Engineer: The target is Muconolactone Delta-isomerase family protein, from unclassified Streptomyces.
Target sequence: MEFLVDMVTSVPDGTSDEAVSQMRAREADRSRQLAAQGHLRRLWRPPLAPGEWRTWGLFSAQDAADLETVLASMPLRVWRHDTVTPLTAHPNDPGTTD
Starting binder sequence: MSSKLKKFKEKLKEKLKKYKAESEQQYKIVKQLAENFVEVFEIYEDDKGEELTKESALKQIKYIAKKRGDENLKPVYKLMMEALDEVF

Here is the predicted structure of the unmutated complex.
Amino acid sequence: MEFLVDMVTSVPDGTSDEAVSQMRAREADRSRQLAAQGHLRRLWRPPLAPGEWRTWGLFSAQDAADLETVLASMPLRVWRHDTVTPLTAHPNDPGTTD
Amino acid sequence: MSSKLKKFKEKLKEKLKKYKAESEQQYKIVKQLAENFVEVFEIYEDDKGEELTKESALKQIKYIAKKRGDENLKPVYKLMMEALDEVF
């Protein structure tokens, strides 16, 4: 199944820029692993308000419970609120076969 | 890793083993989130070159409490606060 995930990140007060940079690097590494596993399909930057840290992601997982495990494995999850929208296949999707 | 952070990590692992989750999936999520917070604490000590203080740990843990009532975040907060109080 595919899911659109709206990922809003908010860093706690007092967290240094270097700690944020290290977490971003770990997130990038985990994102590459998830992409190799077929779980992370796409990432986009939505329109952002000043200072907003938000990402839209297209994820693939067996079901919603499996997706929650995938999202929990991402380092930034500790600073993030995720809104999940499950997607239904569209008959005209050019990526769909059979 | 400082002596206190090592003890906190060990204490948290003990509490996770005893955690009575409603499902196997909930247990995996709670464990993963708790471990992610430990990694944040490790990064903090590496970045600052200082031992984590109770105050600094509380800032990160209380961030969980400020999030919406995600059912999986409630047990993470509880287990971490218990471990923090026992070690720090």
């Amino acid at each position: 199944m595919e899911f659109l995930v709206d990922m809003v990140t908010s860093v706690p007060d007092g967290t240094s820029d270097e700690a944020v940079s290290q977490m971003r690097a770990r997130e990038a590494d985990r994102s590459r692993q998830l992409a190799a596993q077929g779980h992370l399909r796409r990432l986009w930057r939505p329109p952002l308000a000043p200072g907003e840290w938000r990402t839209w992601g297209l994820f693939s997982a067996q079901d919603a419970a499996d997706l929650e495990t995938v999202l929990a494995s991402m380092p930034l999850r500790v600073w993030r609120h995720d809104t999940v929208t499950p997607l239904t296949a569209h008959p005209n999707d050019p990526g769909t076969t059979d | 890793m400082s002596s206190k952070l090592k003890k906190f990590k060990e204490k948290l692992k003990e509490k996770l083993k005893k955690y009575k989750a409603e499902s196997e999936q909930q247990y995996k999520i709670v464990k993963q989130l708790a471990e992610n917070f430990v990694e944040v604490f490790e990064i903090y000590e590496d970045d600052k070159g200082e031992e984590l203080t109770k105050e600094s740990a509380l800032k990160q843990i209380k961030y969980i409490a400020k999030k919406r009532g995600d059912e999986n975040l409630k047990p993470v907060y509880k287990l971490m606060m218990e471990a923090l109080d026992e070690v720090f």
Every structure discussed here, and every gain, loss or tie in binding, is a computed estimate, not a laboratory measurement.

Engineer: The first step is Y63H, on the binder's third helix. Y63 packs on the target's S10, V11 and P12, and hydrogen-bonds to S10, including its backbone. Does Y63H bring about stronger predicted binding than the parent's?

Analyst: Yes, stronger binding is predicted, so Y63H is carried forward. H63 keeps the hydrogen bond to the backbone of the target's S10 and still packs on S10 and P12, but loses V11. Nearby, the binder's V40 now reaches the target's W79. Histidine is smaller than tyrosine yet still aromatic and polar, which may be why it keeps most of this contact. The listed contacts don't fully explain the gain.

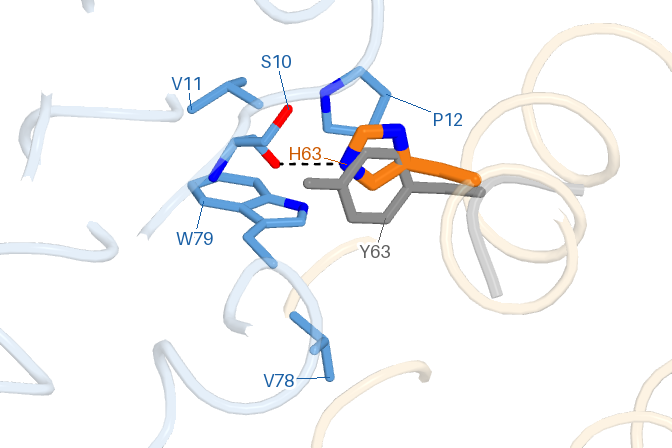
Close-up of Y63H, with the old side chain in gray, the new one in orange and the target's S10, V11, P12, V78 and W79 in blue. Only one of the repeated predictions is pictured each time, with dashes for its possible hydrogen bonds; the text goes by what most predictions agree on, which may be fewer bonds.

Engineer: Next is I43Y + D70W. On the binder's second helix, I43 packs on the target's A19, Q22, M23 and R26. In a loop, D70 forms a salt bridge with the target's R77. I need a binder at least as good as the parent. Is this variant predicted to clear that bar?

Analyst: No, it is predicted to fall far short, and the parent stays. The model no longer places the binder with confidence, so there are no new contacts to interpret. Tryptophan cannot replace the aspartate's negative charge beside R77, a plausible part of the loss, but the pair doesn't show which replacement does the harm.

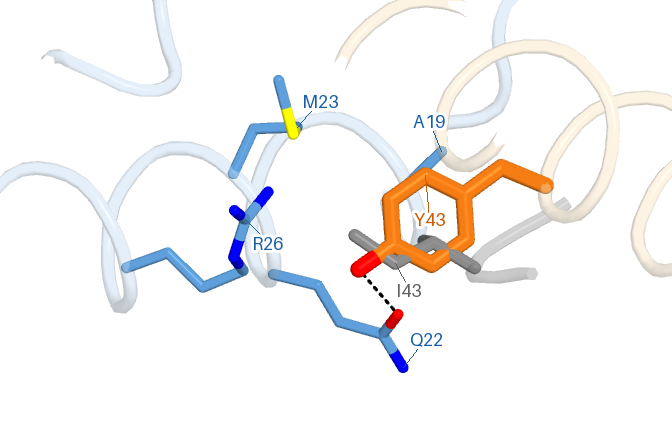
Close-up of I43Y, with the target's A19, Q22, M23 and R26.

Engineer: Now L33V + K59L. L33, on the second helix, packs on the target's A72 and R77. K59, on the third, only grazes the target's P12 and D13. Relative to the parent, would this be expected to raise or lower binding?

Analyst: Neither; predicted binding is about unchanged, and the parent is kept. V33 still covers the target's A72 but gives up R77, while L59 grazes the same two residues as before. Elsewhere, the binder's H63 gains contact with the target's W79, V40 loses W79, and I64 loses V78. Valine is a slightly smaller greasy side chain than leucine, so the modest change at A72 seems reasonable.

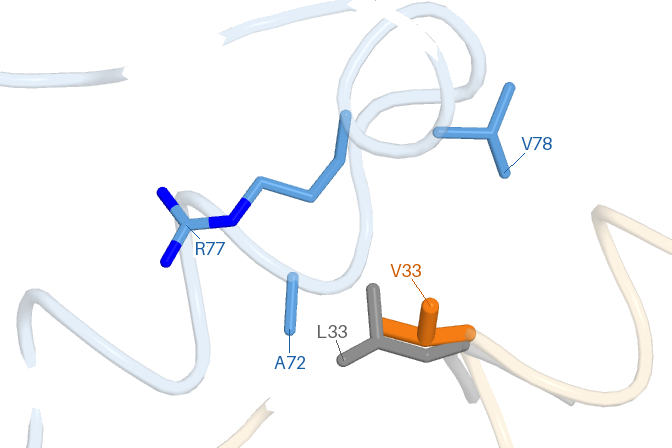
Close-up of L33V, with the target's A72, R77 and V78.

Engineer: The next step is Q25T + L73Y. Q25, on the second helix, packs on the target's A65 and hydrogen-bonds to its backbone. L73, on the fourth helix, has no lasting contact with the target. What is the expected binding outcome?

Analyst: Probably improved binding, and both replacements join the parent. T25 keeps its packing on the target's A65 but loses the hydrogen bond, and Y73 makes no lasting contact in this model. The binder's V40 also loses the target's W79, and R68 loses H81. These contacts don't explain the predicted gain, nor can it be assigned to either replacement.

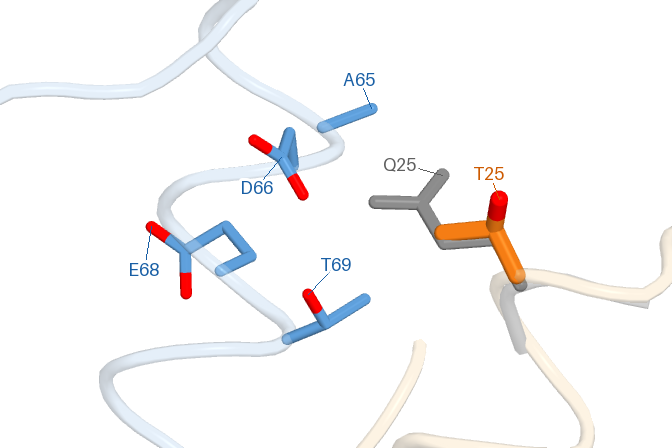
Close-up of Q25T, with the target's A65, D66, E68 and T69.

Engineer: Consider H63Y + I64M, both on the third helix. H63 now packs on the target's S10, V11 and P12, with hydrogen bonds to S10 and its backbone. I64 packs on the target's V78 and W79. Could you check whether this is predicted to give the target a stronger partner than the parent?

Analyst: No, a weaker one is predicted, so the parent stands. Y63 recovers every contact listed for H63, while M64 keeps the target's V78 and loses W79. That lost packing may contribute. The drop also agrees with the first step, where histidine alone was favored over tyrosine, but this pair doesn't separate the two effects.

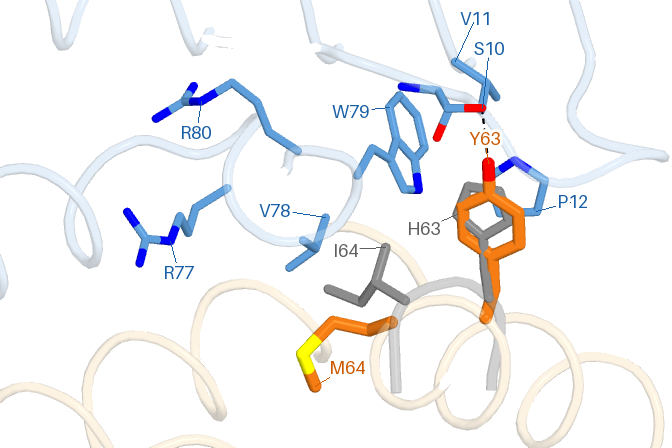
Close-up of H63Y + I64M, with the target's S10, V11, P12, R77, V78, W79 and R80.

Engineer: Next, E39L + G69T. E39, on the second helix, forms a salt bridge with the target's R26. G69 lies in a loop without lasting target contact. Does this bring about stronger predicted binding than the parent's?

Analyst: Yes, stronger binding is predicted, and the pair is carried forward. L39 gives up the salt bridge but packs on the target's M23, R26 and P75. T69 still makes no lasting contact, while the binder's K67 gains a hydrogen bond to the target's S10. Leucine's greasy side chain plausibly suits M23 and P75 better than a charged glutamate, though G69T changes at the same time.

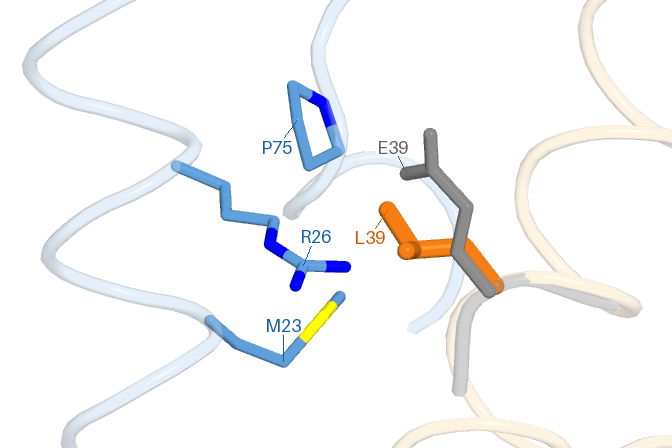
Close-up of E39L, with the target's M23, R26 and P75.

Engineer: Now L33I + L39F + K48A + Y73F. L33 packs on the target's A72 and R77, and L39 on M23, R26 and P75. K48, on the second helix, grazes the target's G14. Y73 now hydrogen-bonds to the target's R77. I need at least the parent's predicted binding. Does this variant clear that bar?

Analyst: No, it is predicted to fall short, and the parent is unchanged. I33 loses the target's R77, F39 loses P75, and A48 grazes S16 instead of G14. F73 packs on R77 but no longer hydrogen-bonds to it, as expected for a side chain without tyrosine's hydroxyl. Any of these losses could matter; the step doesn't rank them.

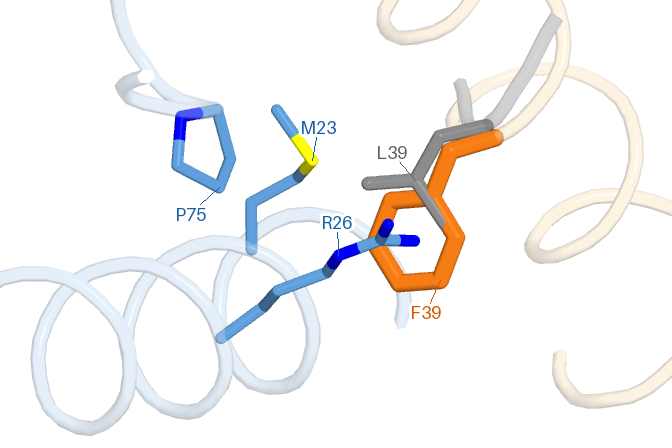
Close-up of L39F, with the target's M23, R26 and P75.

Engineer: Take I29N + Y73W. I29, on the second helix, packs on the target's E68, T69 and A72, and Y73 hydrogen-bonds to R77. Relative to the parent, would this be expected to raise or lower binding?

Analyst: Lower it, most likely, so the parent remains. N29 gains a hydrogen bond to the target's T69 and still packs on T69 and A72, but loses E68. W73 has no lasting target contact. The binder's T25 loses A65, N36 loses its bond to the backbone of M74, and L39 loses P75. Some contacts appear too: Q32 bonds to the backbone of S73, V40 reaches W79, and H63 reaches V11. Asparagine is smaller and more polar than isoleucine, which may weaken the greasy packing here.

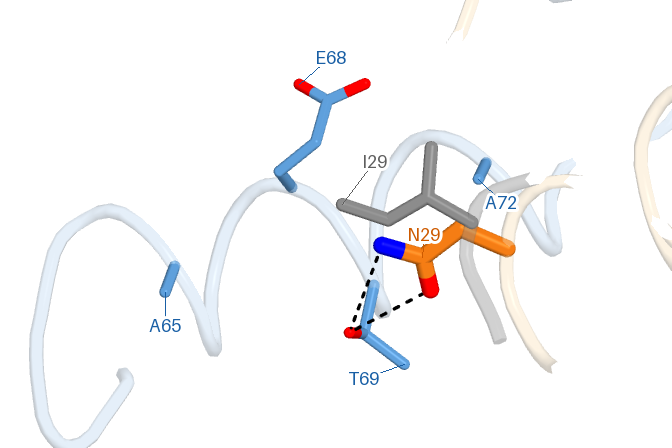
Close-up of I29N, with the target's A65, E68, T69 and A72.

Engineer: The next step is N36L + D47T, both on the second helix. N36 hydrogen-bonds to the backbone of the target's A72 and M74. D47 packs on the target's E18. What is the expected binding outcome?

Analyst: Probably diminished binding, and the parent is kept. L36 packs on the target's M74, P75 and V78, but its side chain cannot hydrogen-bond, a likely cost. T47 packs on E18 and A19. The binder's Q32 gains a bond to the backbone of T69 and R68 packs on R80, while L39 loses P75 and Q60 loses both P12 and its bond to T15. The two replacements' effects remain tangled.

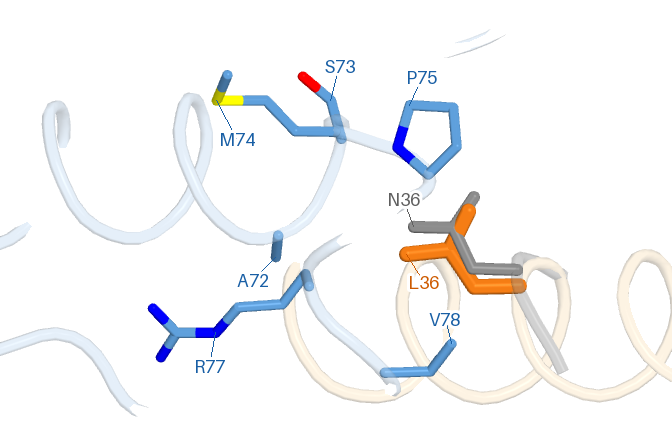
Close-up of N36L, with the target's A72, S73, M74, P75, R77 and V78.

Engineer: Now V40L + I64A + R68I + D70E. V40, on the second helix, packs on the target's M23. I64 packs on V78 and R80. In the loop, the binder's R68 sits near the target's R77, like charge against like, and D70 has no lasting contact in this parent. Is this predicted to give the target a stronger partner?

Analyst: Yes, a far stronger partner is predicted, and all four replacements are carried forward. L40 packs on the target's M23 and W79, while A64 merely grazes V78. I68 packs on R77, and E70 forms a salt bridge with it. The binder's Q32 also bonds to the backbone of T69, L33 reaches V78, and K59 bonds to the backbone of D13. Removing a positive charge near R77 and pairing it with a negative one probably helps, but the four are not separated.

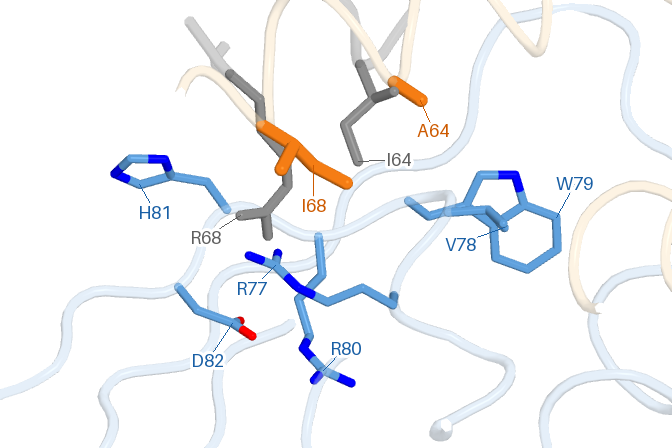
Close-up of R68I + I64A, with the target's R77, V78, W79, R80, H81 and D82.

Engineer: Next is E22I + K67Q. E22 is in a loop without lasting target contact. K67, on the third helix, hydrogen-bonds to the target's S10 and packs on H81; its own backbone also bonds to H81. Does this bring about stronger predicted binding than the parent's?

Analyst: No; predicted binding roughly matches the parent's, which stays in place. I22 still has no lasting contact. Q67 loses the target's S10 but packs on R80 and H81, and its backbone bond to H81 survives. That bond doesn't use the side chain, which may help explain the tolerance.

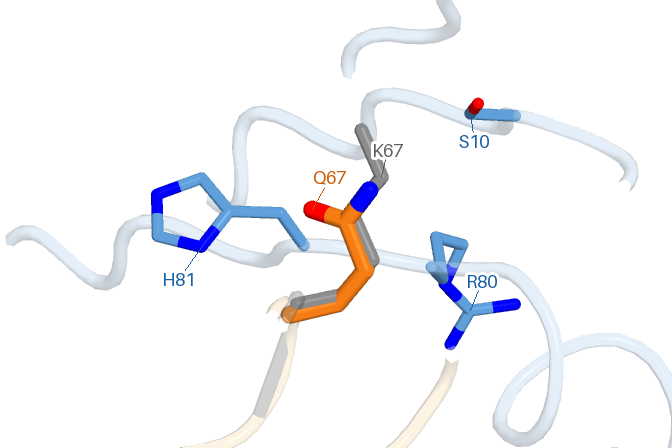
Close-up of K67Q, with the target's S10, R80 and H81.

Engineer: Consider Q32G + N36D + I43R + A64E. Q32, on the second helix, bonds to the backbone of the target's T69 and packs on A72 and S73. N36 bonds to the backbone of A72 and M74 and packs on P75. I43 packs on A19, Q22 and M23, while A64 grazes V78. Is this variant predicted to be at least as good as the parent?

Analyst: No, it is predicted to fall far short, and the parent holds. The binder isn't placed confidently, so its new contacts can't be read. Putting a charged arginine where isoleucine packs on the target's A19 and M23 is a plausible problem, but four simultaneous replacements leave the cause open.

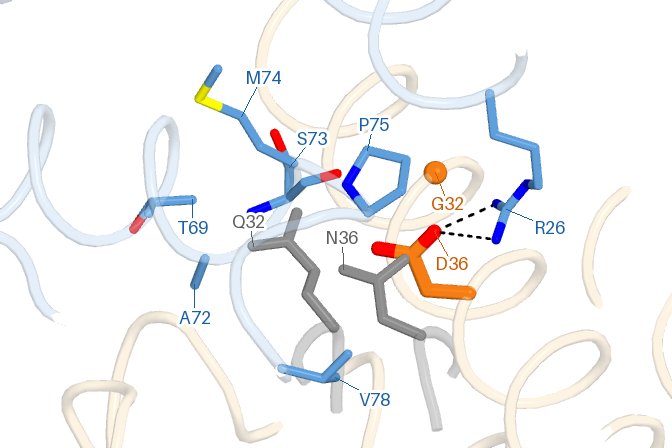
Close-up of N36D + Q32G, with the target's R26, T69, A72, S73, M74, P75 and V78.

Engineer: Q60H comes alone. Q60, on the third helix, packs on the target's P12 and hydrogen-bonds to T15 and W79. Would it be expected to raise or lower binding relative to the parent?

Analyst: Neither; it would likely leave binding about unchanged, and the parent is retained. H60 loses the bond to the target's T15 but keeps the one to W79 and packs on both P12 and W79. The binder's K59 also reaches P12, and A64 packs on V78. Histidine's aromatic ring against W79 may offset the lost bond.

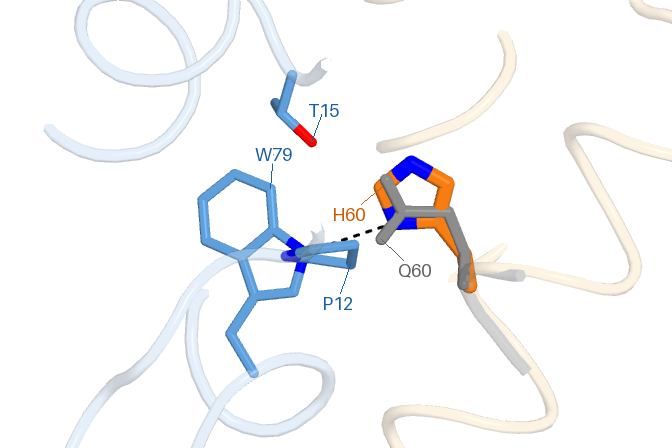
Close-up of Q60H, with the target's P12, T15 and W79.

Engineer: Now E50R + Q60L + K67Q + N72I. E50, in a loop, and N72, on the fourth helix, lack lasting target contact. Q60 packs on P12 and bonds to T15 and W79. K67 bonds to S10, packs on H81 and makes its backbone bond there. What is the expected binding outcome?

Analyst: Probably much diminished binding, so the parent is kept. L60 only grazes the target's P12 and loses both hydrogen bonds, which leucine's side chain cannot make; that is a likely contributor. Q67 packs on W79, R80 and H81 and keeps its backbone bond, but loses S10. I72 grazes E68 and R77, while R50 remains without contact. The binder's L33 trades V78 for A72, A64 packs on V78, L39 loses M23, and K59 loses its packing on D13. No single replacement can be blamed.

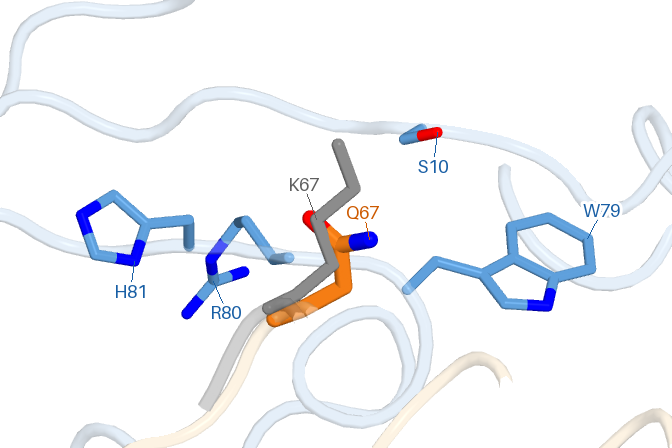
Close-up of K67Q, with the target's S10, W79, R80 and H81.

Engineer: Q32G returns, this time alone. Q32 bonds to the backbone of the target's T69 and packs on A72 and S73. Is it predicted to give the target a stronger partner than the parent?

Analyst: No, a roughly equivalent one is predicted, and the parent remains. G32 loses the hydrogen bond and merely grazes the target's A72. With no side chain beyond a hydrogen, glycine has little to offer, so the contacts don't explain the tie. It does suggest that Q32G alone doesn't account for the large predicted loss in the earlier four-part step.

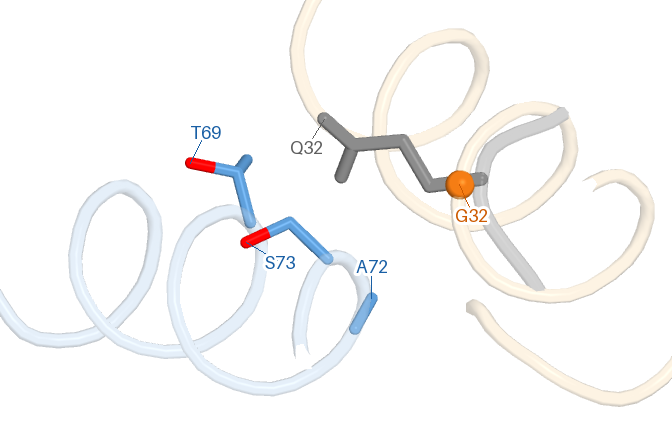
Close-up of Q32G, with the target's T69, A72 and S73.

Engineer: Next is I43M + I68R. I43 packs on the target's A19, Q22 and M23, and I68 packs on R77. Does this bring about stronger predicted binding than the parent's?

Analyst: No, binding is predicted to weaken greatly, and the parent stays. M43 retains its contacts and adds the target's R26. R68 packs on R77 and bonds to the backbone of R80, but puts like charge beside R77, a probable cost. The binder's Q32 loses its bond to T69, L33 loses V78, and N36 loses P75. I43M may still contribute.

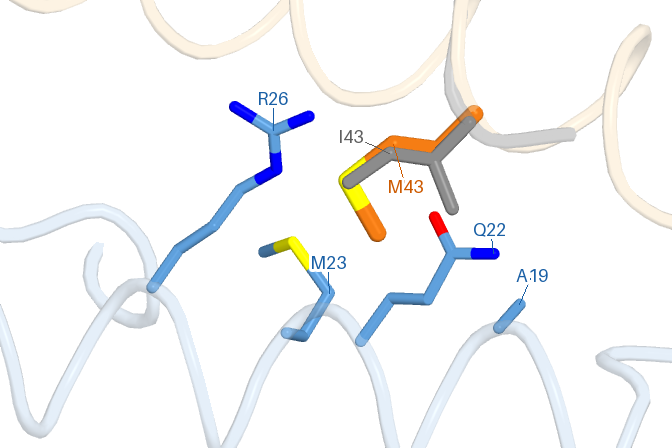
Close-up of I43M, with the target's A19, Q22, M23 and R26.

Engineer: Consider D46A + D85N, on the second and fourth helices. Neither aspartate has lasting contact with the target. I need predicted binding at least equal to the parent's. Does this clear that bar?

Analyst: Yes, it roughly matches the parent in prediction, without displacing it. A46 and N85 also make no lasting contact, though the binder's A64 now packs on the target's V78. Both positions lie away from the target's surface, which probably explains the small effect.

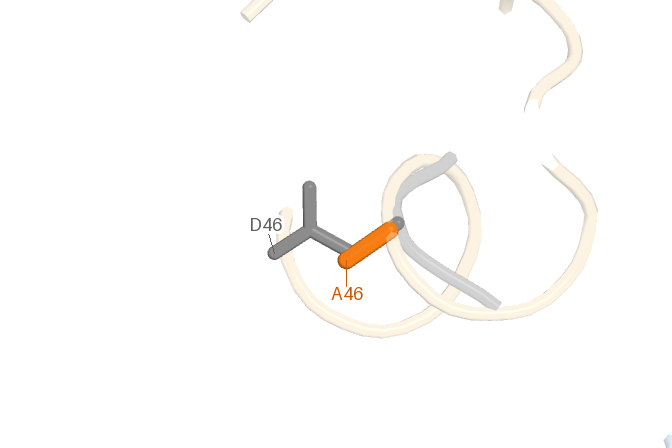
Close-up of D46A, with no target residue close enough to be drawn.

Engineer: Now K67Q + E71P. K67 bonds to the target's S10, packs on H81 and makes its backbone bond to H81. E71, on the fourth helix, has no lasting target contact. Would this be expected to raise or lower binding relative to the parent?

Analyst: Neither; predicted binding stays about the same, and so does the parent. Q67 bonds to the backbone of the target's W79, packs on R80 and keeps its backbone bond to H81. P71 makes no lasting contact. The binder's H63 loses its bond to the S10 side chain and its packing on W79. Glutamine is uncharged but still polar, so its new bond may offset some of those losses.

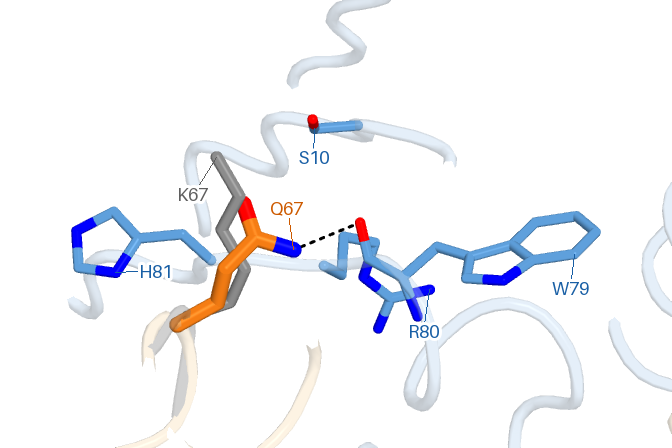
Close-up of K67Q, with the target's S10, W79, R80 and H81.

Engineer: Which design is best overall, and what does this target want from a binder?

Analyst: The best is the parent formed at V40L + I64A + R68I + D70E, which also carries Y63H, Q25T + L73Y and E39L + G69T. Its predicted binding is far better than the starting design's.
Final binder sequence: MSSKLKKFKEKLKEKLKKYKAESETQYKIVKQLAENFVLLFEIYEDDKGEELTKESALKQIKHAAKKITEENYKPVYKLMMEALDEVF

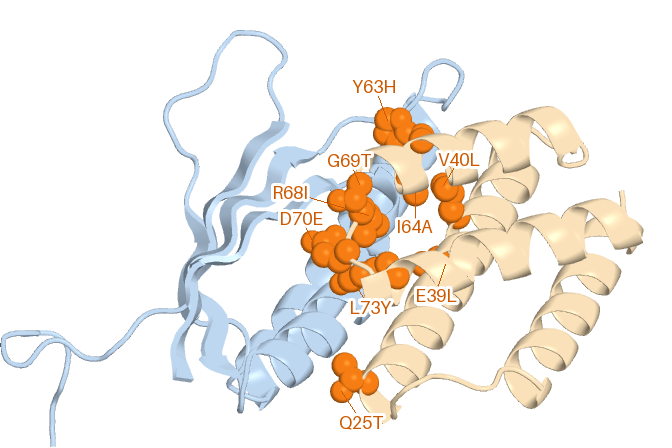
The whole final complex, with the target in pale blue, the binder in pale orange and the side chains that differ from the start as orange spheres.

Analyst: The predictions favor a greasy second helix on the binder. I29, L33, L39, L40 and I43 pack along the target's helices, with L39 and L40 both meeting M23. Position 33 tolerates valine in one pair. Keep isoleucine at 43: tyrosine, arginine and methionine each appear in steps with large predicted losses, though never alone. Among these greasy residues, N36 deserves to stay polar, because its side chain bonds to the backbone of the target's A72 and M74; leucine there came with a predicted loss, alongside D47T.

On the third helix, position 63 favors histidine over tyrosine, the clearest single-residue gain. Position 60 wants a side chain that can hydrogen-bond near the target's W79: glutamine and histidine are predicted to serve equally, while leucine appears in a much weaker combination. Positions 32 and 67 look forgiving, since Q32G alone and K67Q in two pairs change little.

Around the target's R77, the predictions favor greasy I68, acidic E70 and Y73, which can both pack and hydrogen-bond. Avoid a positive charge at 68: removing it accompanied a large predicted gain, and restoring it a large loss, though other replacements were present both times. Above all, avoid charge that repels R77 and avoid giving up the second helix's greasy packing.